# A nanobody against a viral sliding clamp

The starting design was a 119-residue nanobody set against a viral sliding clamp, a protein that tethers polymerase to DNA.

Target sequence: MQLSKETVEILSNFAKINPSVVLKPGTFINTKSVNNVLYASATIKDQIDSELRIYSLGELIGVANMIGLPAQVTEDGEYITIKNAAGGKSMAKIKMAEAGTIIHPKKAISIPTASVVFELTEEQLKQIMKSASTMSLVDLHFVNDGRKILARLTGGDANSNTFEIPVADDYEGNDANFDFIVALGNMKMTDAKYKVMIAKEGAICFEGANASYIISLDAKSKYTA

Starting nanobody: QVQLAETGGGLVQPGGARTLSCAASESDFEDFVIGWYRQAPGKPRELVAEIGLQDVTSYGDSLKGRFTISRDNAANTVNLQMNNLAPEDTALYYCNARDLLVPNAPHYWGQGTQVTVSS

Predicted structure:
């Protein structure tokens, strides 16, 4: 495959989710956390020609940046070879991981039926993440107040400090009362605008232009129709 | 290709307790929404409890907090603890499973287990 800077940026984000990855033939890539609570996927511009089992995604990214992008990436079943696409003489070889040794998604996933749908702006996401860091808050709640949605940050107990902002003036879905809880430690998405889709059975999707993220909700999440 | 087997039914006296268990043939239960439903004679099937991703739970309103659903991923089982049983809880109890994250995923049903609260 020819590895572009844009694809390396997506893979750098995936490395925050899982240090290993399996890249399959095509233009669709995905990853999941070892504890199975966070999935990410993207459609990349680069064509993957054959399966690449990458034990250390951070090493591959570091080597690709050292060699220079775009890079030519090939494999022989045992090693992954990285060269500059402009035809330089330098090359690196990284041993391919054995089959079955990397935790990775076995299927493409989505949220087929969402209970709640709204848009989260880049500015709102930045404010949520900054406020959580500043106030040491660990849980993000999406709660309704009529047809409006508030993002509320908590420390996880009844006596914690809190922060909240409105994130939607109206939402798609049924008139229901809800409190959907996401652990902020699983919010690994880049700063961007996201379409947010929530399944009341325990999943939230952040669908962005470059990548999509599906996170399992906390067990204390509630939905009452 | 998920096969579900319910166990734990039988005759119970009023005020008694019972644990139902649903075992699945698949080794990966974590991505499934698992539910317990019940059907009394002449009545429609109704949701009793369901457990989703990360053990997010919900319950049918008629249960008044007497029932608890839990998942054991190591055993691939979903348990329904039923307390303070009454004659109106007499029904055939079914386990149901579906993959939450697959469009139009089929519902898998067990054959059911009968719970009878004192004749």
């Amino acid at each position: 495959m020819q590895l572009s800077k844009e694809t390396v940026e997506i893979l750098s984000n995936f490395a925050k989710i899982n240090p290993s990855v399996v890249l399959k033939p095509g233009t669709f890539i995905n990853t999941k956390s070892v504890n199975n609570v966070l999935y990410a996927s993207a459609t990349i511009k680069d064509q993957i020609d054959s399966e690449l089992r990458i034990y250390s995604l951070g090493e591959l990214i570091g080597v690709a940046n050292m060699i220079g992008l775009p890079a030519q990436v090939t494999e022989d079943g045992e090693y992954i070879t990285i060269k500059n696409a402009a035809g330089g003489k330098s090359m690196a070889k990284i041993k391919m991981a054995e089959a079955g040794t990397i935790i990775h998604p076995k299927k493409a996933i989505s949220i087929p039926t969402a209970s709640v749908v709204f848009e989260l702006t880049e500015e709102q996401l930045k404010q949520i993440m900054k406020s959580a860091s500043t106030m040491s808050l660990v849980d993000l709640h999406f709660v309704n107040d009529g047809r409006k949605i508030l993002a509320r940050l908590t420390g996880g107990d009844a006596n914690s400090n809190t922060f909240e902002i409105p994130v939607a003036d109206d939402y798609e879905g049924n008139d229901a009362n809800f409190d959907f809880i996401v652990a902020l430690g699983n919010m690994k998405m880049t700063d961007a605008k996201y379409k947010v889709m929530i399944a009341k059975e325990g999943a939230i999707c952040f669908e962005g232009a470059n990548a999509s993220y599906i996170i399992s909700l906390d067990a204390k999440s509630k939905y009452t129709a | 290709q998920v096969q579900l087997a319910e166990t734990g039914g039988g005759l119970v006296q009023p005020g008694g307790a019972r644990t139902l268990s649903c075992a699945a043939s698949e080794s990966d239960f974590e991505d499934f929404v698992i539910g317990w439903y019940r059907q009394a004679p002449g009545k429609p099937r109704e949701l009793v409890a369901e457990i989703g991703l990360q053990d997010v739970t919900s319950y049918g309103d008629s249960l008044k907090g007497r029932f608890t659903i839990s998942r054991d991923n190591a055993a691939n089982t979903v348990n329904l603890q039923m307390n303070n049983l009454a004659p109106e809880d007499t029904a055939l109890y079914y386990c149901n499973a579906r993959d939450l994250l697959v469009p139009n995923a089929p519902h898998y049903w067990g054959q059911g287990t009968q719970v009878t609260v004192s004749s």

Both chains are numbered sequentially, without an antibody scheme. All structures and binding effects were computed, and none was measured.

The nanobody lay across several of the clamp's loops and strands. In CDR1, Glu30 hydrogen-bonded to target Asn36, and Asp31 to Asn36 and Tyr39. CDR2 made a backbone hydrogen bond from Leu53 to target Glu201, a residue that also lay near the like-charged binder Glu50. In CDR3, Arg98 and Asp99 formed salt bridges with target Glu201 and Lys107, respectively, while Leu100 and Leu101 supplied nonpolar contacts.

Each variant was made from, and compared with, the best design up to that point, called the parent.

## D55L

D55L was predicted to destabilize the complex. Asp55 in CDR2 had only grazed target Ala219, so a hydrophobic replacement had little obvious surface to pack against. The variant could not be placed reliably and was dropped.

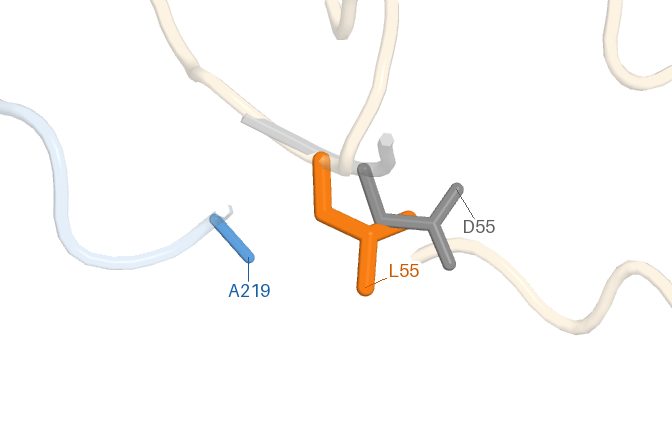
D55L beside target Ala219, with the old side chain gray, the new one orange and target residues blue. The close-ups each come from a single predicted structure, whose polar contacts are dashed; some don't hold up in repeat predictions, and the text doesn't count them.

## L101A

Modelling indicated that L101A would destabilize the complex. Leu101 had rested on target Ile109 while its backbone hydrogen-bonded to Ser110. The new pose was uncertain, but alanine probably offered too little nonpolar surface, and the parent was retained.

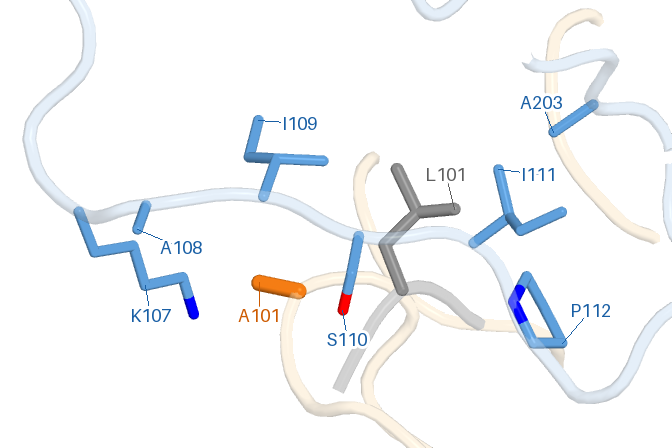
L101A with target Ile109, Ser110, Pro112 and Ala203.

## D55E + L101I

Together, D55E + L101I were predicted to destabilize the complex. One lengthened the acid near target Ala219, and the other reshaped the side chain against Ile109. No dependable pose emerged, and this discarded pair could not show which mutation mattered.

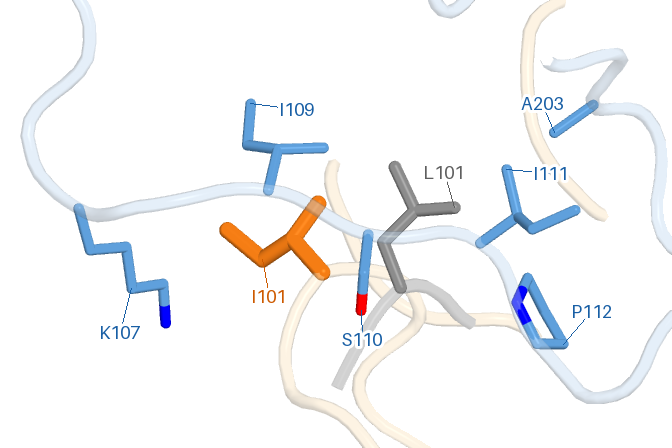
L101I with target Ile109, Ser110 and Pro112.

## D31Y + D55F

The computed effect of D31Y + D55F was destabilizing. Tyrosine replaced the compact hydrogen-bonding partner of target Asn36 and Tyr39, while phenylalanine added bulk near Ala219. Either ring might have fitted poorly, but the unresolved binding geometry left that open. Neither was kept.

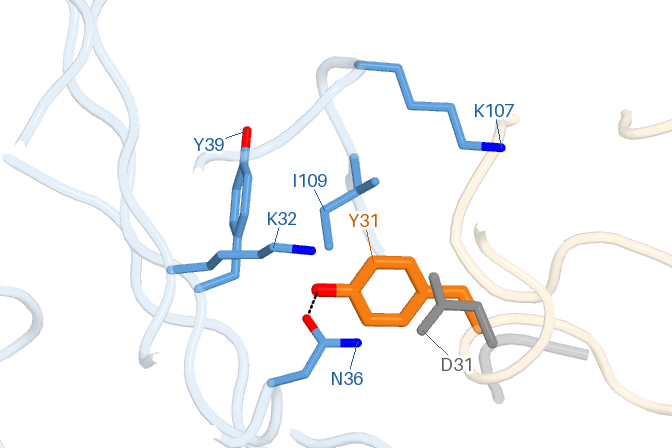
D31Y with target Asn36, Tyr39 and Lys107.

## R98Y + L101E

R98Y + L101E was set aside after it was predicted to destabilize the complex. It removed the charge paired with target Glu201 and introduced a carboxylate where leucine had covered Ile109. Burying charge is generally costly, although this variant, with its uncertain placement, could not separate the two effects.

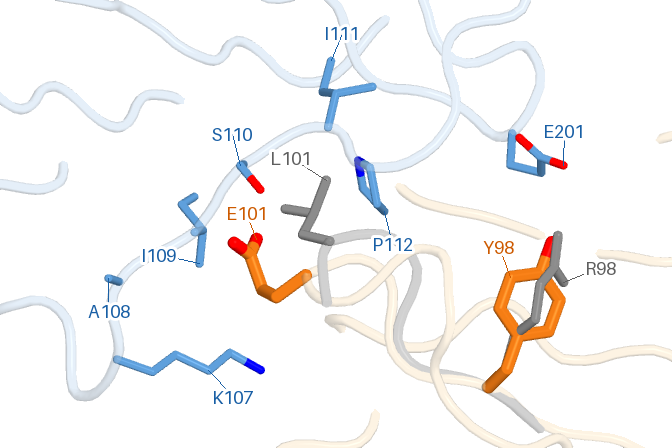
R98Y + L101E laid onto the parent's pose, with target Glu201, Ile109 and Ser110.

## L101I

On its own, L101I was expected to destabilize the complex, and it was not adopted. Isoleucine is as hydrophobic as leucine but branches nearer the backbone, which may have disturbed the packing on target Ile109 or the hydrogen bond to Ser110. No trustworthy pose was available to confirm this.

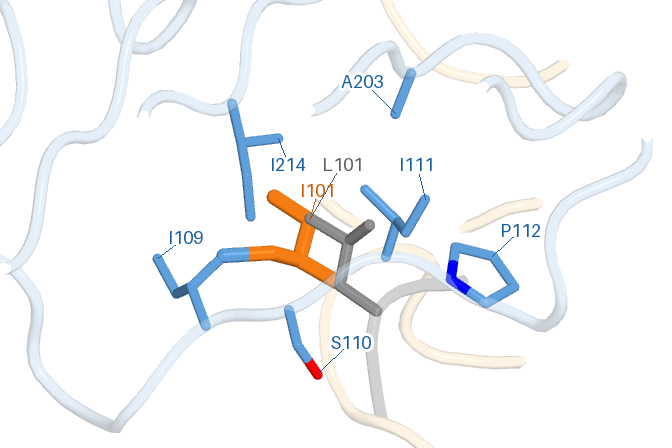
L101I with target Ile109, Ser110, Ala203 and Ile214.

## V56Y

The prediction for V56Y was a less stable complex. Val56 in CDR2 had nestled against target Gly202, Leu217 and Ala219, a space that may have been too tight for tyrosine. The variant's orientation was unclear, and valine stayed.

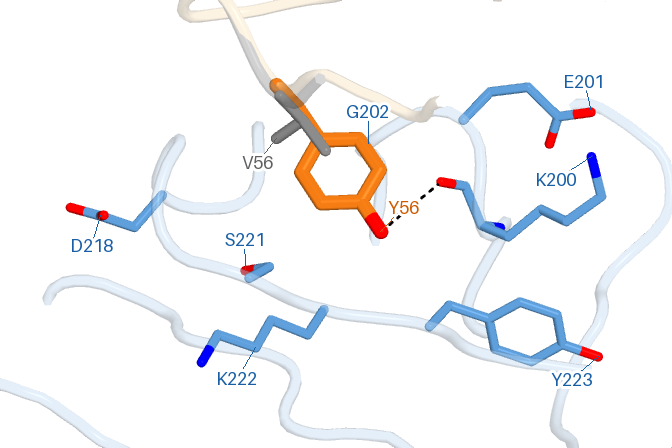
V56Y with target Lys200, Glu201, Gly202 and Asp218.

## R98Y

R98Y alone was predicted to stabilize the complex and became the new parent. The salt bridge to target Glu201 disappeared, and Tyr98 merely brushed that residue, so the contacts did not explain the gain. Exposed salt bridges can contribute little, because both partners are already well hydrated. The result also implicated L101E in the earlier double variant's decline.

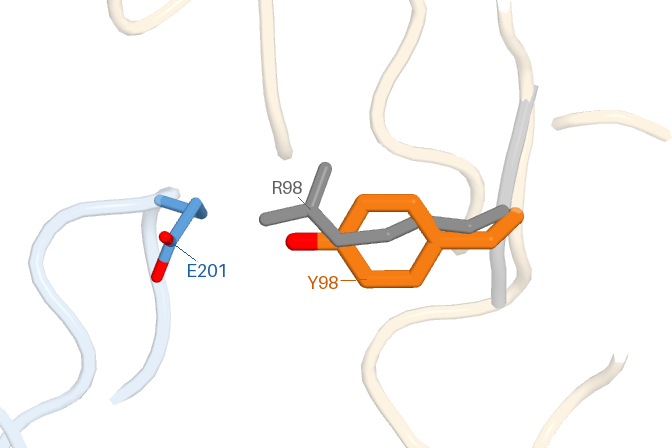
R98Y beside target Glu201.

## Y98P

Y98P was predicted to destabilize the complex severely. Tyr98 had little direct contact with target Glu201 to lose. Proline restricts the backbone and lacks an amide hydrogen, so it may have distorted the base of CDR3. No reliable pose was found, and tyrosine remained.

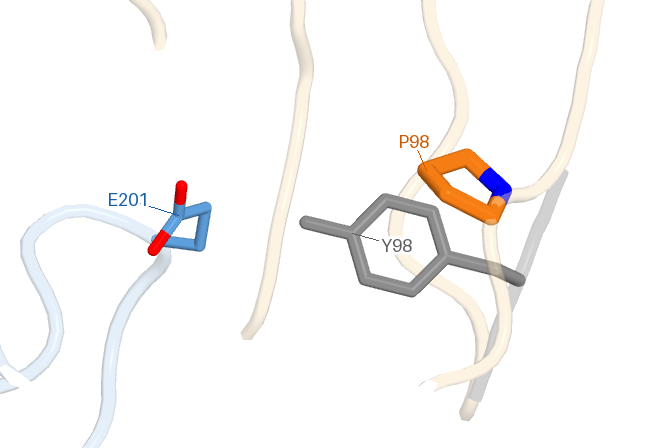
Y98P laid onto the parent's pose, beside target Glu201.

## L53N

A large destabilization was computed for L53N, which was discarded. Leu53 had covered target Gly202 while its backbone bonded to Glu201. Although the variant's position was indeterminate, polar asparagine plausibly made a poorer cover for that surface and its neighboring hydrogen bond.

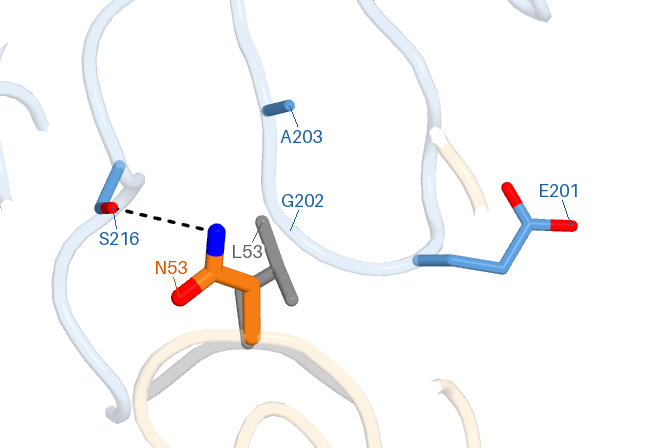
L53N with target Glu201, Gly202, Ala203 and Ser216.

## V102I

V102I left the predicted stability essentially unchanged. Like valine, isoleucine in this CDR3 position leaned on target Lys107. Elsewhere, binder Asp31 lost its hydrogen bond to Tyr39 and a salt bridge it made to Lys107 in the parent. With no net benefit, the mutation was not carried forward.

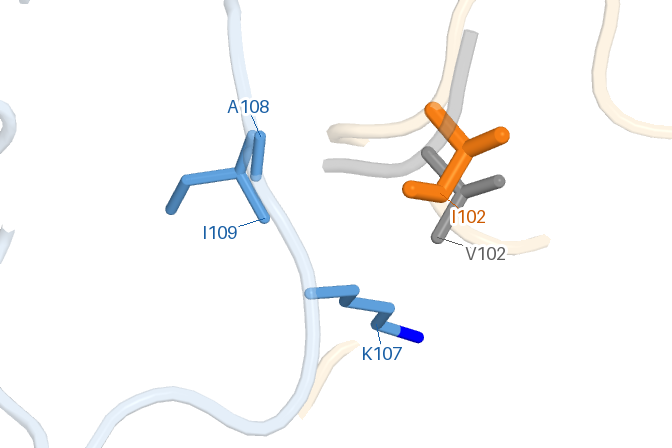
V102I with target Lys107, Ala108 and Ile109.

## D55G

D55G was predicted to stabilize the complex, and it joined R98Y in the parent. Glycine, like aspartate, scarcely reached target Ala219, so no new contact accounted for the improvement. Since every variant with a larger residue here had fared worse, the CDR2 turn may have benefited from less bulk or more backbone freedom.

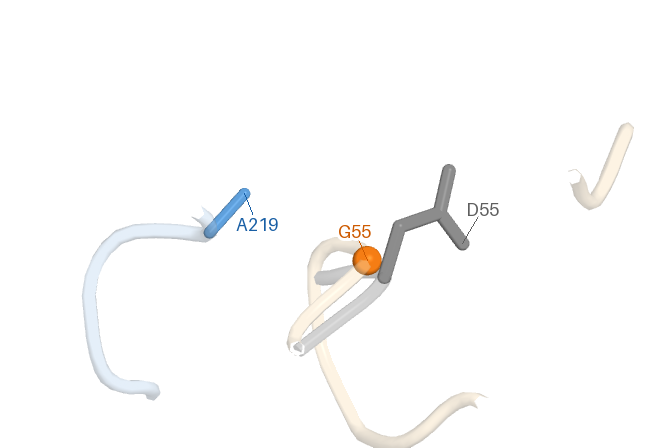
D55G beside target Ala219.

## L101F

Modelled stability was about the same with L101F, so leucine was retained. In this parent, Leu101 touched target Ile109 and Ile214. Phenylalanine kept those contacts and reached Ala203, but the backbone hydrogen bond to Ser110 was lost. Extra packing may have offset that loss, consistent with a site suited to large hydrophobic residues that branch away from the backbone.

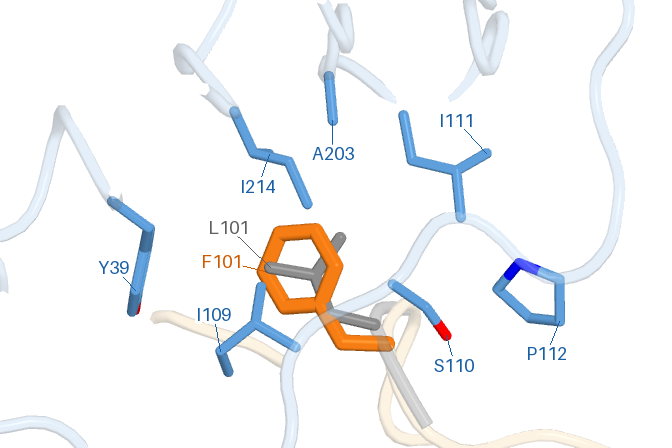
L101F with target Ile109, Ser110, Ala203 and Ile214.

## L53V + L100V

The pair L53V + L100V was predicted to destabilize the complex strongly. Leu53 had lain against target Gly202, and Leu100 against Ala199 and Glu201. Shorter, beta-branched valines may have failed to reach these surfaces, but the pose was unreliable and neither mutation was tested alone. Both leucines stayed.

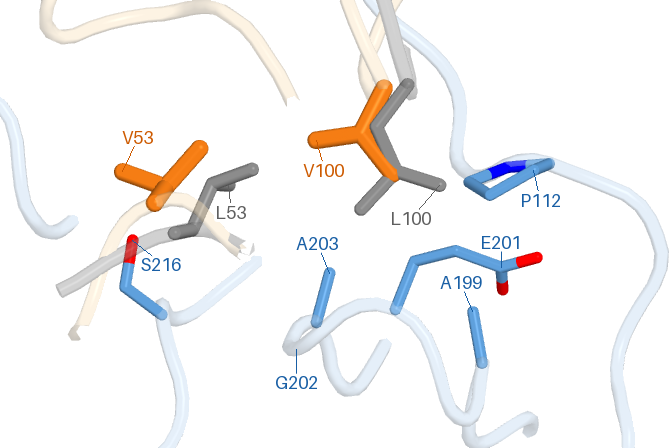
L53V + L100V with target Ala199, Glu201 and Gly202.

## D31N + Q54G

D31N + Q54G was predicted to stabilize the complex and became the parent. Asn31 preserved the hydrogen bond to target Tyr39 while giving up the salt bridge to Lys107. Gln54 had packed against target Val37 and Ser216, whereas Gly54 formed a backbone hydrogen bond with Ala219, and binder Val56 lost its contact with that alanine. Glycine may have let CDR2 settle differently, though the gain could be credited only to the pair.

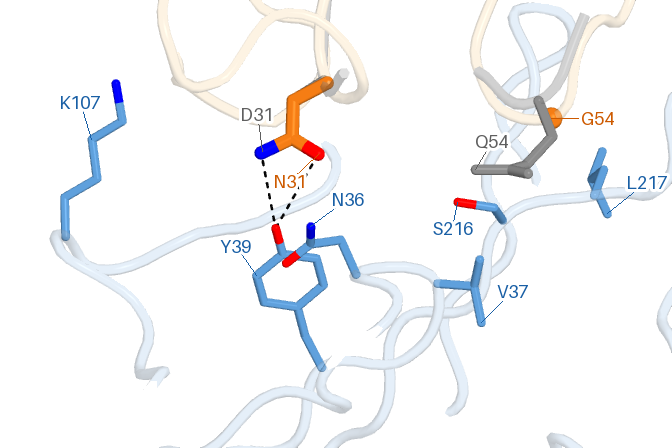
D31N + Q54G with target Val37, Tyr39, Lys107 and Ser216.

## L53N in the new parent

Repeated in this background, L53N was again predicted to destabilize the complex sharply. Leu53 had still been packed on target Gly202 and backbone-bonded to Glu201, while the variant had no well-defined pose. The neighboring glycines apparently did not make a polar residue acceptable, and the parent stood.

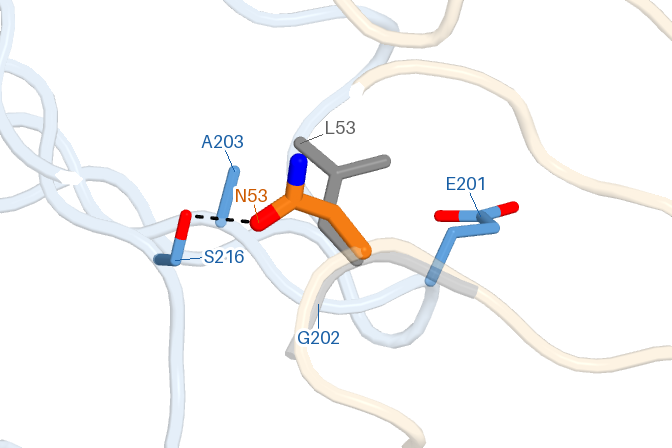
L53N with target Glu201, Gly202 and Ala203.

## G54F

For G54F, the calculation indicated a much less stable complex. Gly54 had bonded through its backbone to target Ala219. A bulky ring may have blocked that approach or disfavored the turn's conformation, although the variant could not be positioned with confidence. Glycine was kept.

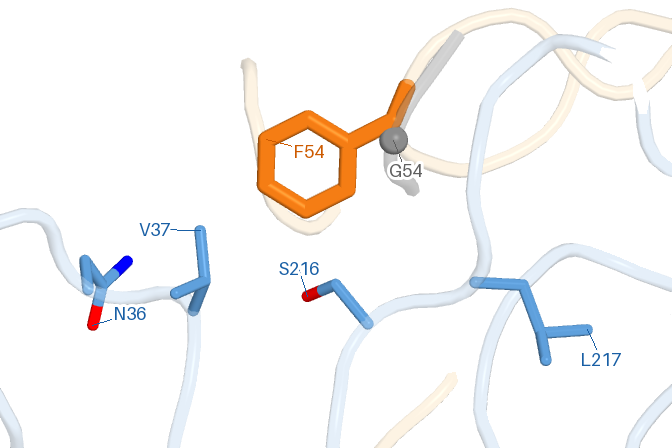
G54F with target Asn36, Val37, Ser216 and Leu217.

## The final design

The best design carried D31N + Q54G + D55G + R98Y. It was predicted to form a far more stable complex than the starting nanobody, and its interface was modelled with confidence.

Final nanobody: QVQLAETGGGLVQPGGARTLSCAASESDFENFVIGWYRQAPGKPRELVAEIGLGGVTSYGDSLKGRFTISRDNAANTVNLQMNNLAPEDTALYYCNAYDLLVPNAPHYWGQGTQVTVSS

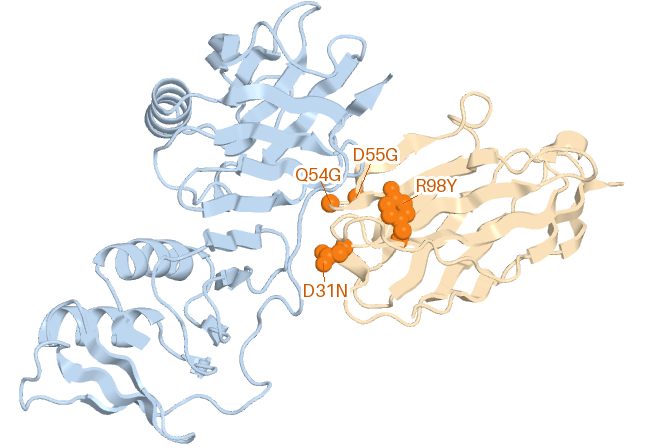
The final complex, with the target pale blue, the binder pale orange and the mutated side chains as orange spheres.

## What the target wanted from a binder

The predictions favored backbone hydrogen bonds supported by nonpolar packing. Binder Leu53 paired with target Glu201 and covered Gly202, while Leu101 paired with Ser110 and lay on Ile109 and Ile214. Leucine was preferred at both positions, with phenylalanine an even trade at 101. Leu100 against target Ala199 and compact Val56 against Gly202 added further packing.

In the CDR2 turn, the predictions favored glycine at 55 and, alongside Asn31, at 54, where the backbone reached target Ala219. Tyrosine was preferred to arginine at 98, so a salt bridge to Glu201 appeared dispensable. The remaining polar contacts came from binder Glu30 to target Asn36, Asn31 to Tyr39, and Asp99 to Lys107, though positions 30 and 99 were never varied.

The predictions argued against bulky residues at binder positions 54 to 56, asparagine at 53, proline at 98, shortening both Leu53 and Leu100, and small, beta-branched or acidic side chains at 101.